Student: The target is an ARID domain-containing protein from Mesangiospermae.

Target sequence: MSSDNESTPSQATVEMMATSPAKIKEYPEPLASHEVVVKDSSVFWDTLRRFHSIMSTKFMIPVIGGKELDLHVLYVEVTRRGGYEKVVVEKKWREVGGVFRFSATTTSASFVLRKHYLNLLFHYEQVHLFTARGPLLHPIGLFFFLKPSSIDYF

Starting minibinder: SLRDYLREGFQRQEALLEHDAEFVGSEAIRQLMALVAEGMRLVDSDLSNEELKRRIKEIIAQQEPLGQQLKKDFDRQMAEDAKRDGLPYQAQ

Folding the sequences together gives this model.
């Protein structure tokens, strides 16, 4: 009984999964705690750059209105409100955008902020705020379910 | 209550779909919104809880393929926008 109690794939199985035609990206361990990345901007920037390197995604600091977007402020303001999903559901993107003091003639500022968040911070948030592991979550897939199993509880 | 749970769930779906419509033109959004509207009507109906559960599960089953289509449309739109705007291209 105990000799057959291996819970992990064999070396050959792991190699086959790693060398299959389709590679599935998975979330890494957090590079620092949420408390630290929120409190210390240098840790945030270091871990954000390292995160994009680990994920093999391109990282560039966006420019809005001739000024670099402070991604740390954006991350802090979104995560203090409970994260991307909660900001969307509670319709708080205008409130988040208000922190940046964009001019009244800057159209679609909240749309642009949301796009940058999705491109640069959404997955970082899943790892560093929610400690998510496993395959990457999709922003759409997080938002769509009333689950049949939950309905059955009633 | 069952009806409170369902109403909140559909209200959340509505908010998410309205937000997503700003990023992507997708026929799936229109169809998903129609299903949400039908779900909300059923929640407010005189159906028994047993029949309500059955009808809502049918709606959820119809939402699933539309949700998959919306994911595809979203990813394509985000990739196109990133290339046009000189922003990072998100690899999935």
């Amino acid at each position: 009984m105990s000799s057959d109690n291996e819970s992990t794939p064999s070396q050959a199985t792991v190699e086959m999964m790693a060398t299959s035609p389709a590679k599935i990206k998975e979330y890494p361990e957090p590079l620092a705690s949420h408390e630290v990345v929120v409190k210390d901007s240098s840790v945030f920037w270091d871990t954000l750059r390292r995160f994009h390197s680990i994920m093999s995604t391109k990282f560039m600091i966006p420019v809005i209105g001739g000024k670099e977007l402070d991604l740390h402020v954006l991350y802090v303001e979104v995560t203090r409100r409970g994260g991307y999903e909660k900001v969307v559901v509670e319709k708080k993107w205008r409130e988040v955008g208000g922190v940046f003091r964009f001019s009244a003639t800057t159209t679609s500022a909240s749309f642009v902020l949301r796009k940058h968040y999705l491109n640069l911070l959404f997955h970082y948030e899943q790892v560093h705020l929610f400690t998510a592991r496993g395959p990457l979550l999709h922003p759409i897939g997080l938002f769509f379910f009333l689950k049949p199993s939950s309905i059955d509880y009633f | 209550s069952l009806r409170d749970y369902l109403r909140e769930g559909f209200q959340r779906q509505e908010a998410l779909l309205e937000h997503d419509a700003e990023f992507v033109g997708s026929e799936a959004i229109r169809q998903l919104m129609a299903l949400v509207a039908e779900g909300m009507r059923l929640v407010d109906s005189d159906l028994s809880n047993e029949e309500l559960k059955r009808r809502i599960k049918e709606i959820i089953a119809q939402q699933e393929p539309l949700g998959q289509q919306l994911k595809k449309d979203f990813d394509r739109q985000m990739a196109e926008d990133a290339k046009r705007d000189g922003l990072p291209y998100q690899a999935q």

Tutor: Every structure and every change in binding here is a prediction, not a measurement.

Student: The first design is Leu2→Gln/Phe74→Leu. In the parent, binder Leu2 in helix 1 touches target Phe154, and Phe74 in helix 3 sits against target Leu118, His138, Pro139 and Ile140. Would the pair be expected to raise or lower binding?

Tutor: Lower it, most likely, and by a lot. No reliable bound arrangement emerges, so there are no new contacts to read. Leucine may be too small to replace the ring, though Gln2 could share the blame. The parent stays.

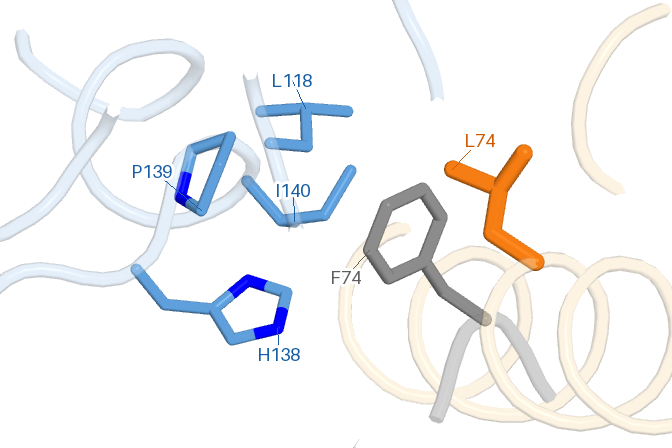
Phe74→Leu beside target Leu118, His138, Pro139 and Ile140, with the old side chain gray, the new one orange and target residues blue. Throughout, dashed lines are the polar contacts of just the one model drawn; the text counts only contacts that most of the models share.

Student: In helix 3, Lys53 touches target Ile151 and Phe154, hydrogen-bonding to the latter's backbone, while Lys71 lies against target His138 and Ile140. Does predicted binding rise after Lys53→Gln/Lys71→Gln?

Tutor: No, it is expected to stay flat, so neither is kept. Gln53 retains the backbone bond and the Ile151 contact. Gln71 keeps its neighbors and bonds to the backbone of target Ile140. Neither positive charge seems essential.

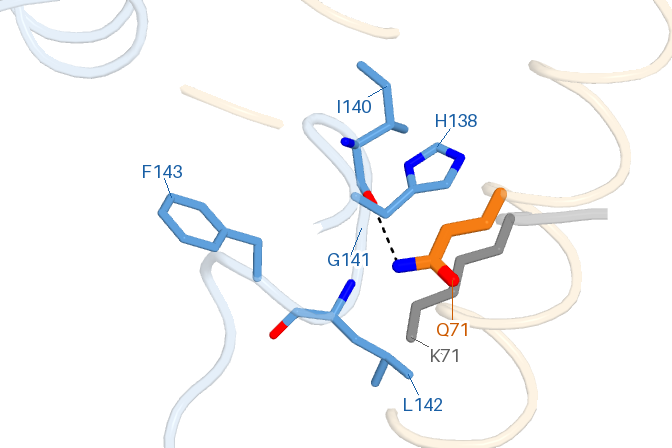
Lys71→Gln with target His138, Ile140 and Gly141.

Student: His19 in helix 1 touches target Val88 and hydrogen-bonds to target Arg114; Asp75 in helix 3 bonds to target His138. Tell me if His19→Glu/Asp75→Tyr is expected to compromise binding.

Tutor: Yes, predicted binding is severely compromised, and the parent stands. Glu19 still touches Val88, but Tyr75 only grazes target Met17. Both hydrogen bonds vanish, the binder shifts, and its Phe74 leaves target His138 and Pro139. Those bonds may position the helices, though their roles aren't separated here.

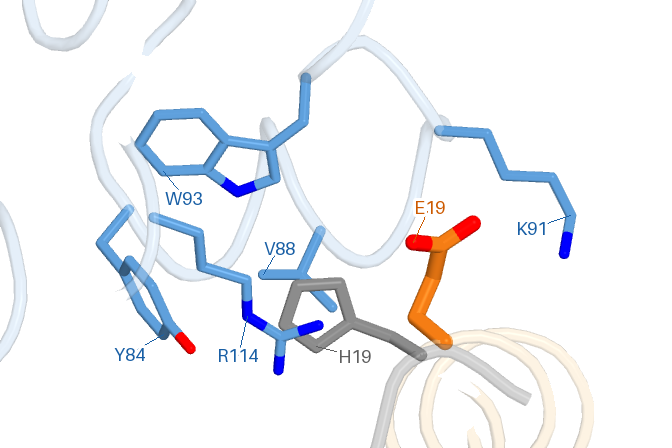
His19→Glu with target Tyr84, Val88 and Arg114.

Student: Leu6 in helix 1 rests on target Ile151, and Gln63 in helix 3 just brushes target Phe144. How would Leu6→Lys/Gln63→Ala change the interaction?

Tutor: It likely wouldn't change its strength, so the parent stays. Lys6 reaches target Phe154 and bonds to the backbone of target Ser150, while Ala63 meets target Phe145. Binder Tyr5 loses some packing, so gains and losses may cancel.

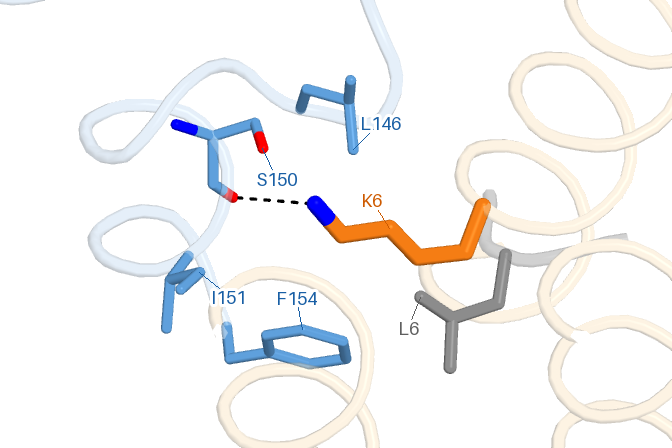
Leu6→Lys with target Ser150, Ile151 and Phe154.

Student: In helix 1, Tyr5 covers target Leu146, Ser150 and Phe154, and Phe23 nestles among target Phe111, Arg114, Lys115 and Leu118. What is your best estimate: does Tyr5→Gln/Phe23→Tyr strengthen, weaken or preserve binding?

Tutor: Preserves it, by this estimate, and neither is adopted. Gln5 keeps only Phe154, and Tyr23 keeps Phe111 and Arg114. Binder Gln13 picks up target Leu146, perhaps offsetting the loss of the ring at position 5.

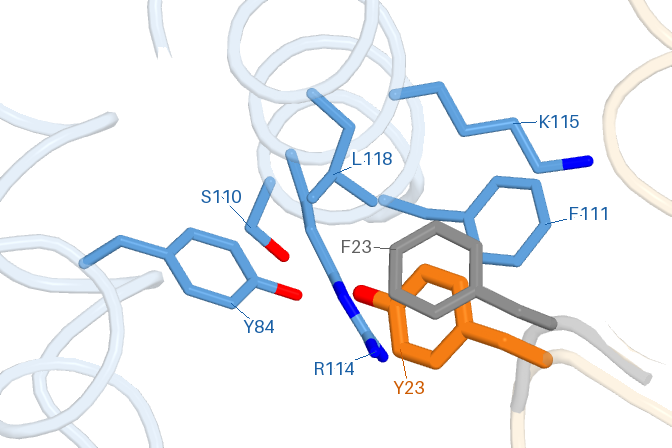
Phe23→Tyr with target Phe111, Arg114, Lys115 and Leu118.

Student: Phe23→Met/Lys71→Ile alters that same phenylalanine and the lysine beside target His138 and Ile140. Is binding expected to go up or down relative to the parent?

Tutor: Neither; it would likely be unchanged, and the parent remains. Met23 touches target Phe111 and Lys115, and Ile71 only His138. A flexible nonpolar chain appears to be an adequate substitute for the ring at 23.

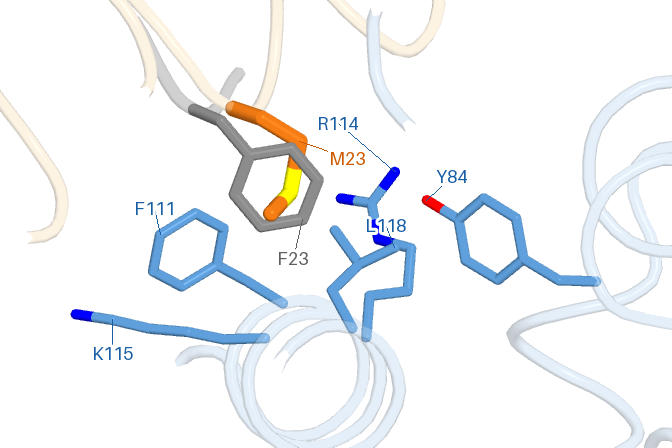
Phe23→Met with target Phe111, Arg114 and Lys115.

Student: In helix 3, Gln63 hardly reaches target Phe144, and Glu64 has no lasting contact. Does computed binding rise after Gln63→Phe/Glu64→Val?

Tutor: No, it stays flat in the prediction, so both are dropped. Phe63 settles against Phe144, while Val64 finds no partner. An extra aromatic contact here seems to add little.

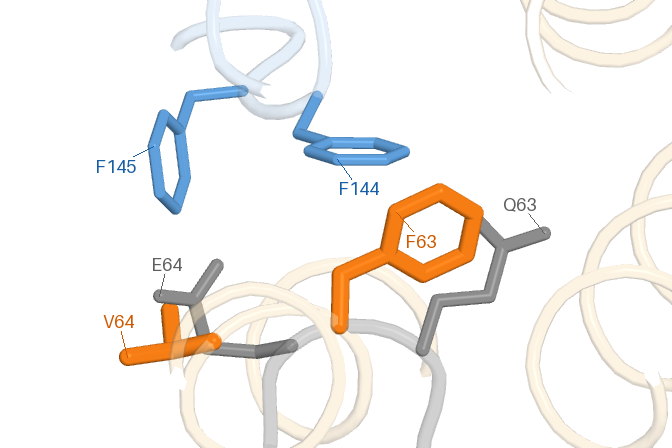
Gln63→Phe/Glu64→Val with target Phe144 and Phe145.

Student: Leu16 in helix 1 contacts target Val88 and Val89, and Arg84 in helix 3 sits near the similarly charged target Lys115. Is Leu16→Ile/Arg84→Glu predicted to compromise binding?

Tutor: No, modelled binding is intact, though no better, so the parent stays. Ile16 holds only Val89, and Glu84 makes no stable contact. Relief of the repulsion may be minor, or offset by lost packing.

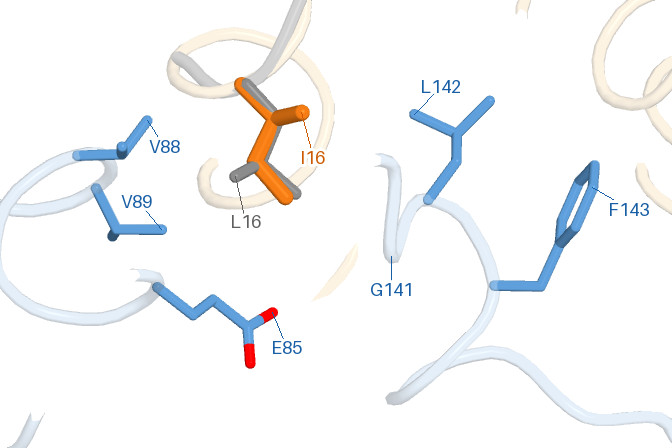
Leu16→Ile with target Glu85, Val88 and Val89.

Student: How would Leu16→Gln/Ile60→Leu change the interaction? Leu16 lies on those target valines, and Ile60 in helix 3 on target Leu146 and Pro148.

Tutor: It likely wouldn't alter binding, and neither carries forward. Gln16 leaves the valines to hydrogen-bond with the backbone of target Pro139, while Leu60 keeps the isoleucine's partners. In this parent, a polar bond may compensate for nonpolar packing.

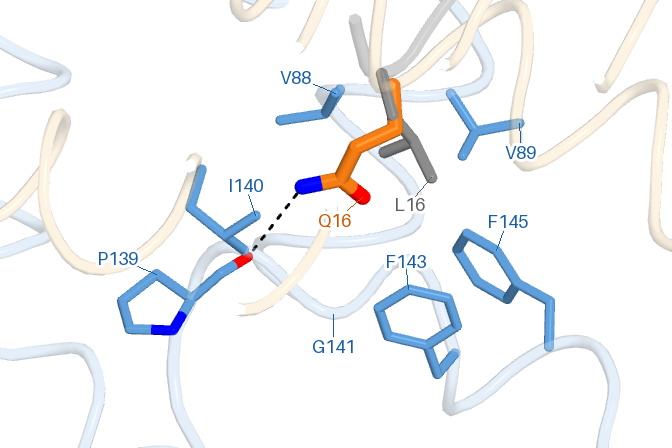
Leu16→Gln with target Val88, Val89 and Pro139.

Student: Lys71 leans on target His138 and Ile140, while Ala91 in the binder's tail has no regular partner. Would you estimate that Lys71→Tyr/Ala91→Gly strengthens, weakens or preserves binding?

Tutor: Weakens, by this estimate, so it is set aside. Tyr71 keeps both neighbors and bonds to the Ile140 backbone, but the salt bridge from binder Glu18 to target Lys91 goes, along with some helix 3 packing. The bulky ring or a looser tail could be responsible.

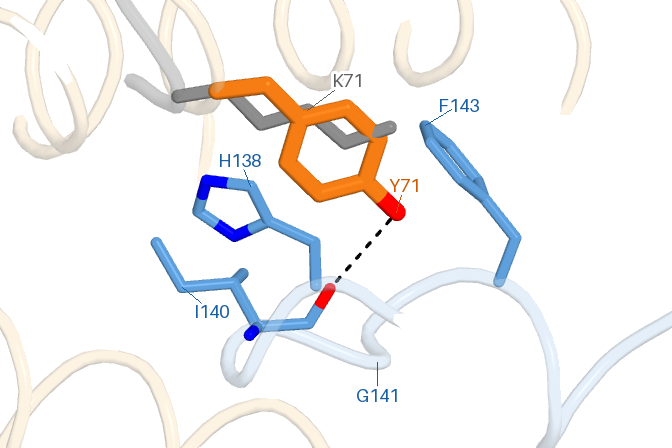
Lys71→Tyr with target His138, Ile140 and Phe143.

Student: Arg12 in helix 1 forms a salt bridge with target Glu85, and binder Lys53 holds target Ile151 and Phe154. Would Arg12→Met/Lys53→Glu be predicted to raise or lower binding?

Tutor: Lower it, most likely, and the parent stands. Met12 trades the bridge for contact with target Val89, and Glu53 loses Phe154, backbone bond included. Either lost polar link could explain the decline.

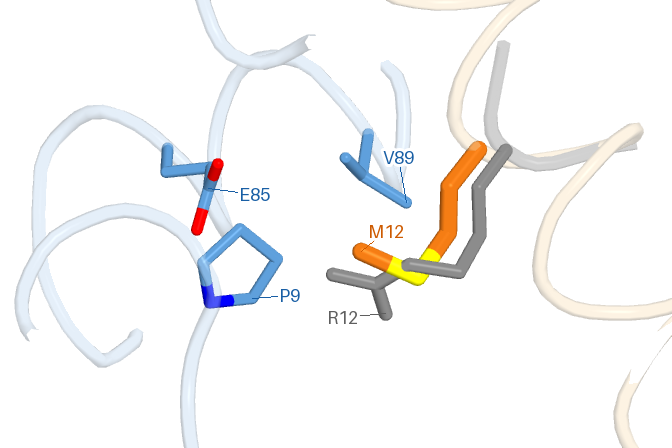
Arg12→Met with target Glu85 and Val89.

Student: In helix 1, Leu2 touches target Phe154 and Phe10 touches target Leu146. Does modelled binding rise after Leu2→Glu/Phe10→Met?

Tutor: No, it is expected to stay level, so neither is retained. Glu2 still lies against Phe154, and Met10 merely skims target Phe145. Since position 2 tolerates a charged residue, Phe74→Leu looks the likelier cause of the first design's predicted collapse.

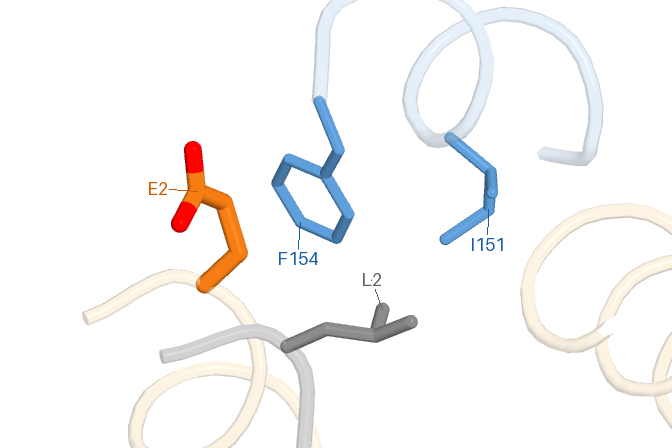
Leu2→Glu with target Ile151 and Phe154.

Student: Tell me if Lys71→Tyr/Gly86→Ile is predicted to compromise binding. Lys71 contacts target His138 and Ile140, and Gly86, in the loop after helix 3, touches nothing consistently.

Tutor: Yes, computed binding is compromised, and the parent stays. Tyr71 again bonds to the Ile140 backbone, Ile86 scarcely reaches target Lys58, and binder Asp75 loses packing against His138. Both Tyr71 designs fall back, whereas Gln71 makes the same bond harmlessly. That suggests the ring fits poorly, although it never appears as a lone replacement.

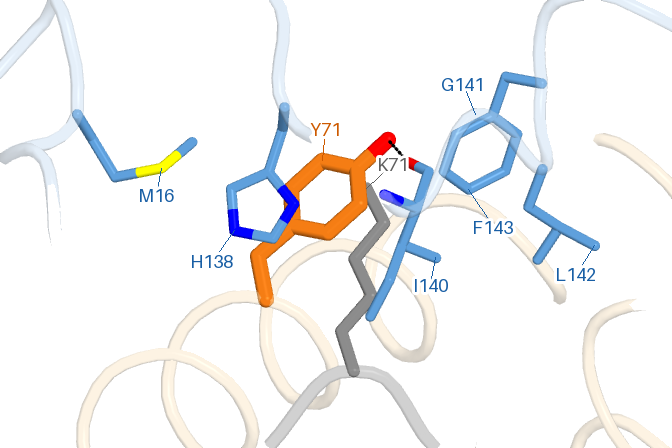
Lys71→Tyr with target His138, Ile140, Leu142 and Phe143.

Student: Neither Leu32 in helix 2 nor Ala91 in the tail has a persistent target contact. How would Leu32→Met/Ala91→Pro change the interaction?

Tutor: It likely wouldn't change it, and both are left behind. Met32 and Pro91 don't engage the target either, which is presumably why.

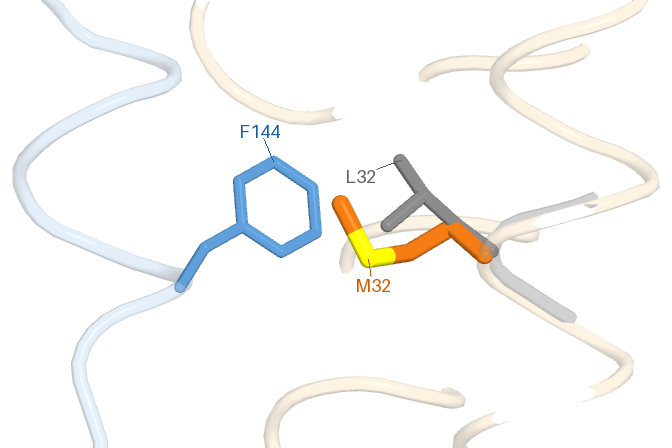
Leu32→Met with target Phe144.

Student: In helix 1, Leu16 sits on target Val88 and Val89, and Asp20 only grazes target Ile140. What is your best estimate for Leu16→Glu/Asp20→Phe?

Tutor: It strengthens binding, by this estimate, and becomes the parent. Phe20 lies against target Pro139 and Ile140. Glu16 moves to target Ile140, Gly141 and Leu142, bonding to the Gly141 backbone, though close to the negative target Glu85. Binder His19 gains a hydrogen bond to target Tyr84. A ring plausibly suits the nonpolar patch better than aspartate, but either replacement may contribute.

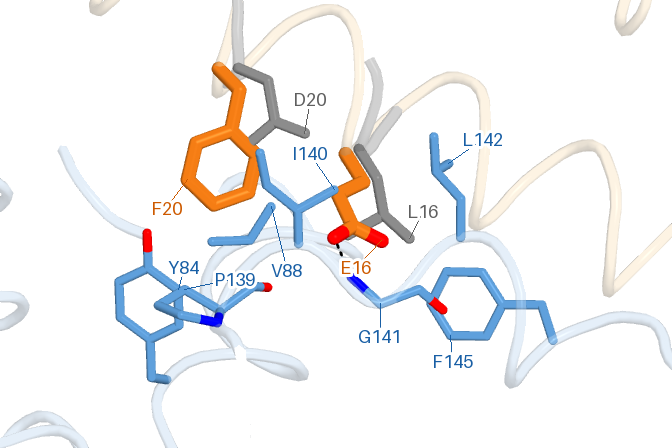
Leu16→Glu/Asp20→Phe with target Pro139, Ile140, Gly141 and Leu142.

Student: Lys71 still touches target His138 and Ile140, and Gln90 in the tail brushes target Thr57 and Lys58. Relative to the new parent, would Lys71→Glu/Gln90→Asn be expected to raise or lower binding?

Tutor: Neither; it would likely leave binding unchanged, so the pair isn't kept. Glu71 retains only His138, and Asn90 rests on Thr57. Charge at 71 again seems unimportant.

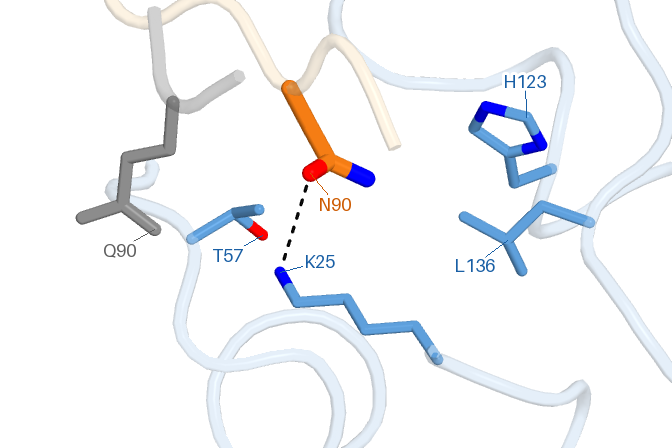
Gln90→Asn with target Thr57, His123 and Leu136, the old binder overlaid on the new pose.

Student: Binder Glu16 lies along target Ile140 to Leu142, near target Glu85. Binder His19 touches target Val88 and both packs against and bonds to target Tyr84 and Arg114. Does computed binding rise after Glu16→Leu/His19→Asn?

Tutor: Yes, it is predicted to rise, making this the parent. The restored Leu16 now touches Leu142, and the smaller Asn19 keeps both hydrogen bonds and Val88. Target Phe143 gains a backbone bond from binder Gln13 and packing from Leu32 and Val36 in helix 2. Removing the repulsion with Glu85 may help, as may a more compact residue at 19.

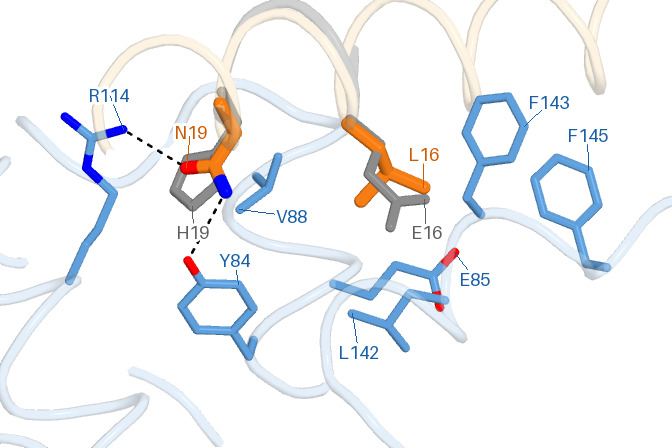
Glu16→Leu/His19→Asn with target Tyr84, Glu85, Arg114, Leu142 and Phe143.

Student: With Leu16 on target Leu142, and Phe74 against target Leu118, His138, Pro139 and Ile140, is Leu16→Gln/Phe74→Tyr expected to compromise binding?

Tutor: Yes, predicted binding is compromised, so the parent holds. Gln16 makes only glancing contacts, Tyr74 loses Leu118, and binder Val36 leaves target Phe143. Glutamine at 16 is tolerated in the starting design, so either the added hydroxyl suits this site poorly or the rearranged interface depends more on leucine.

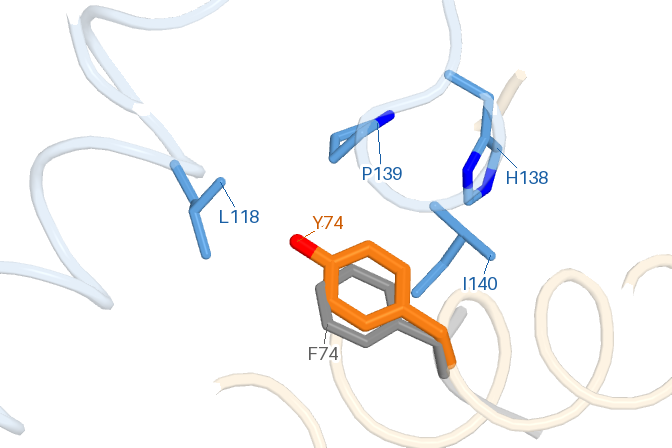
Phe74→Tyr with target Leu118, His138, Pro139 and Ile140.

Student: Which design is best overall?

Tutor: The one from Glu16→Leu/His19→Asn, predicted to bind far better than the start. Because position 16 returns to leucine, its net change is just His19→Asn/Asp20→Phe.

Its sequence: SLRDYLREGFQRQEALLENFAEFVGSEAIRQLMALVAEGMRLVDSDLSNEELKRRIKEIIAQQEPLGQQLKKDFDRQMAEDAKRDGLPYQAQ

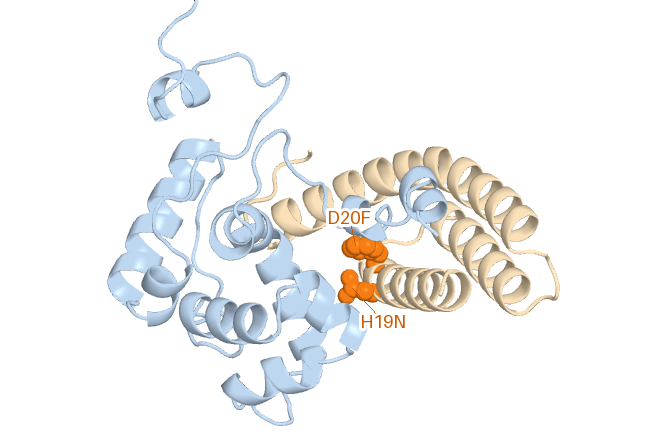
The final complex, with the target pale blue, the binder pale orange and the side chains from His19→Asn/Asp20→Phe as orange spheres.

Student: What does this target want from a binder?

Tutor: The predictions favor nonpolar cover for the target stretch from Pro139 to Phe143: phenylalanine at binder positions 20 and 74, leucine at 16, and support from Leu32 and Val36. Beside that, they favor a compact, neutral hydrogen-bonding residue at 19 for target Tyr84 and Arg114. The best design also keeps Arg12 paired with target Glu85, Asp75 with target His138, and Lys53 with the backbone of target Phe154, a bond glutamine can make too.

Binder positions 2, 5, 6, 10, 23, 60 and 63 are more forgiving, and 71 accepts glutamine, isoleucine or glutamate. The predictions argue against leucine or tyrosine at 74, tyrosine at 71, and the pairs His19→Glu/Asp75→Tyr and Arg12→Met/Lys53→Glu, which break polar links. Since every design changes two residues together, each preference for a single position remains an inference.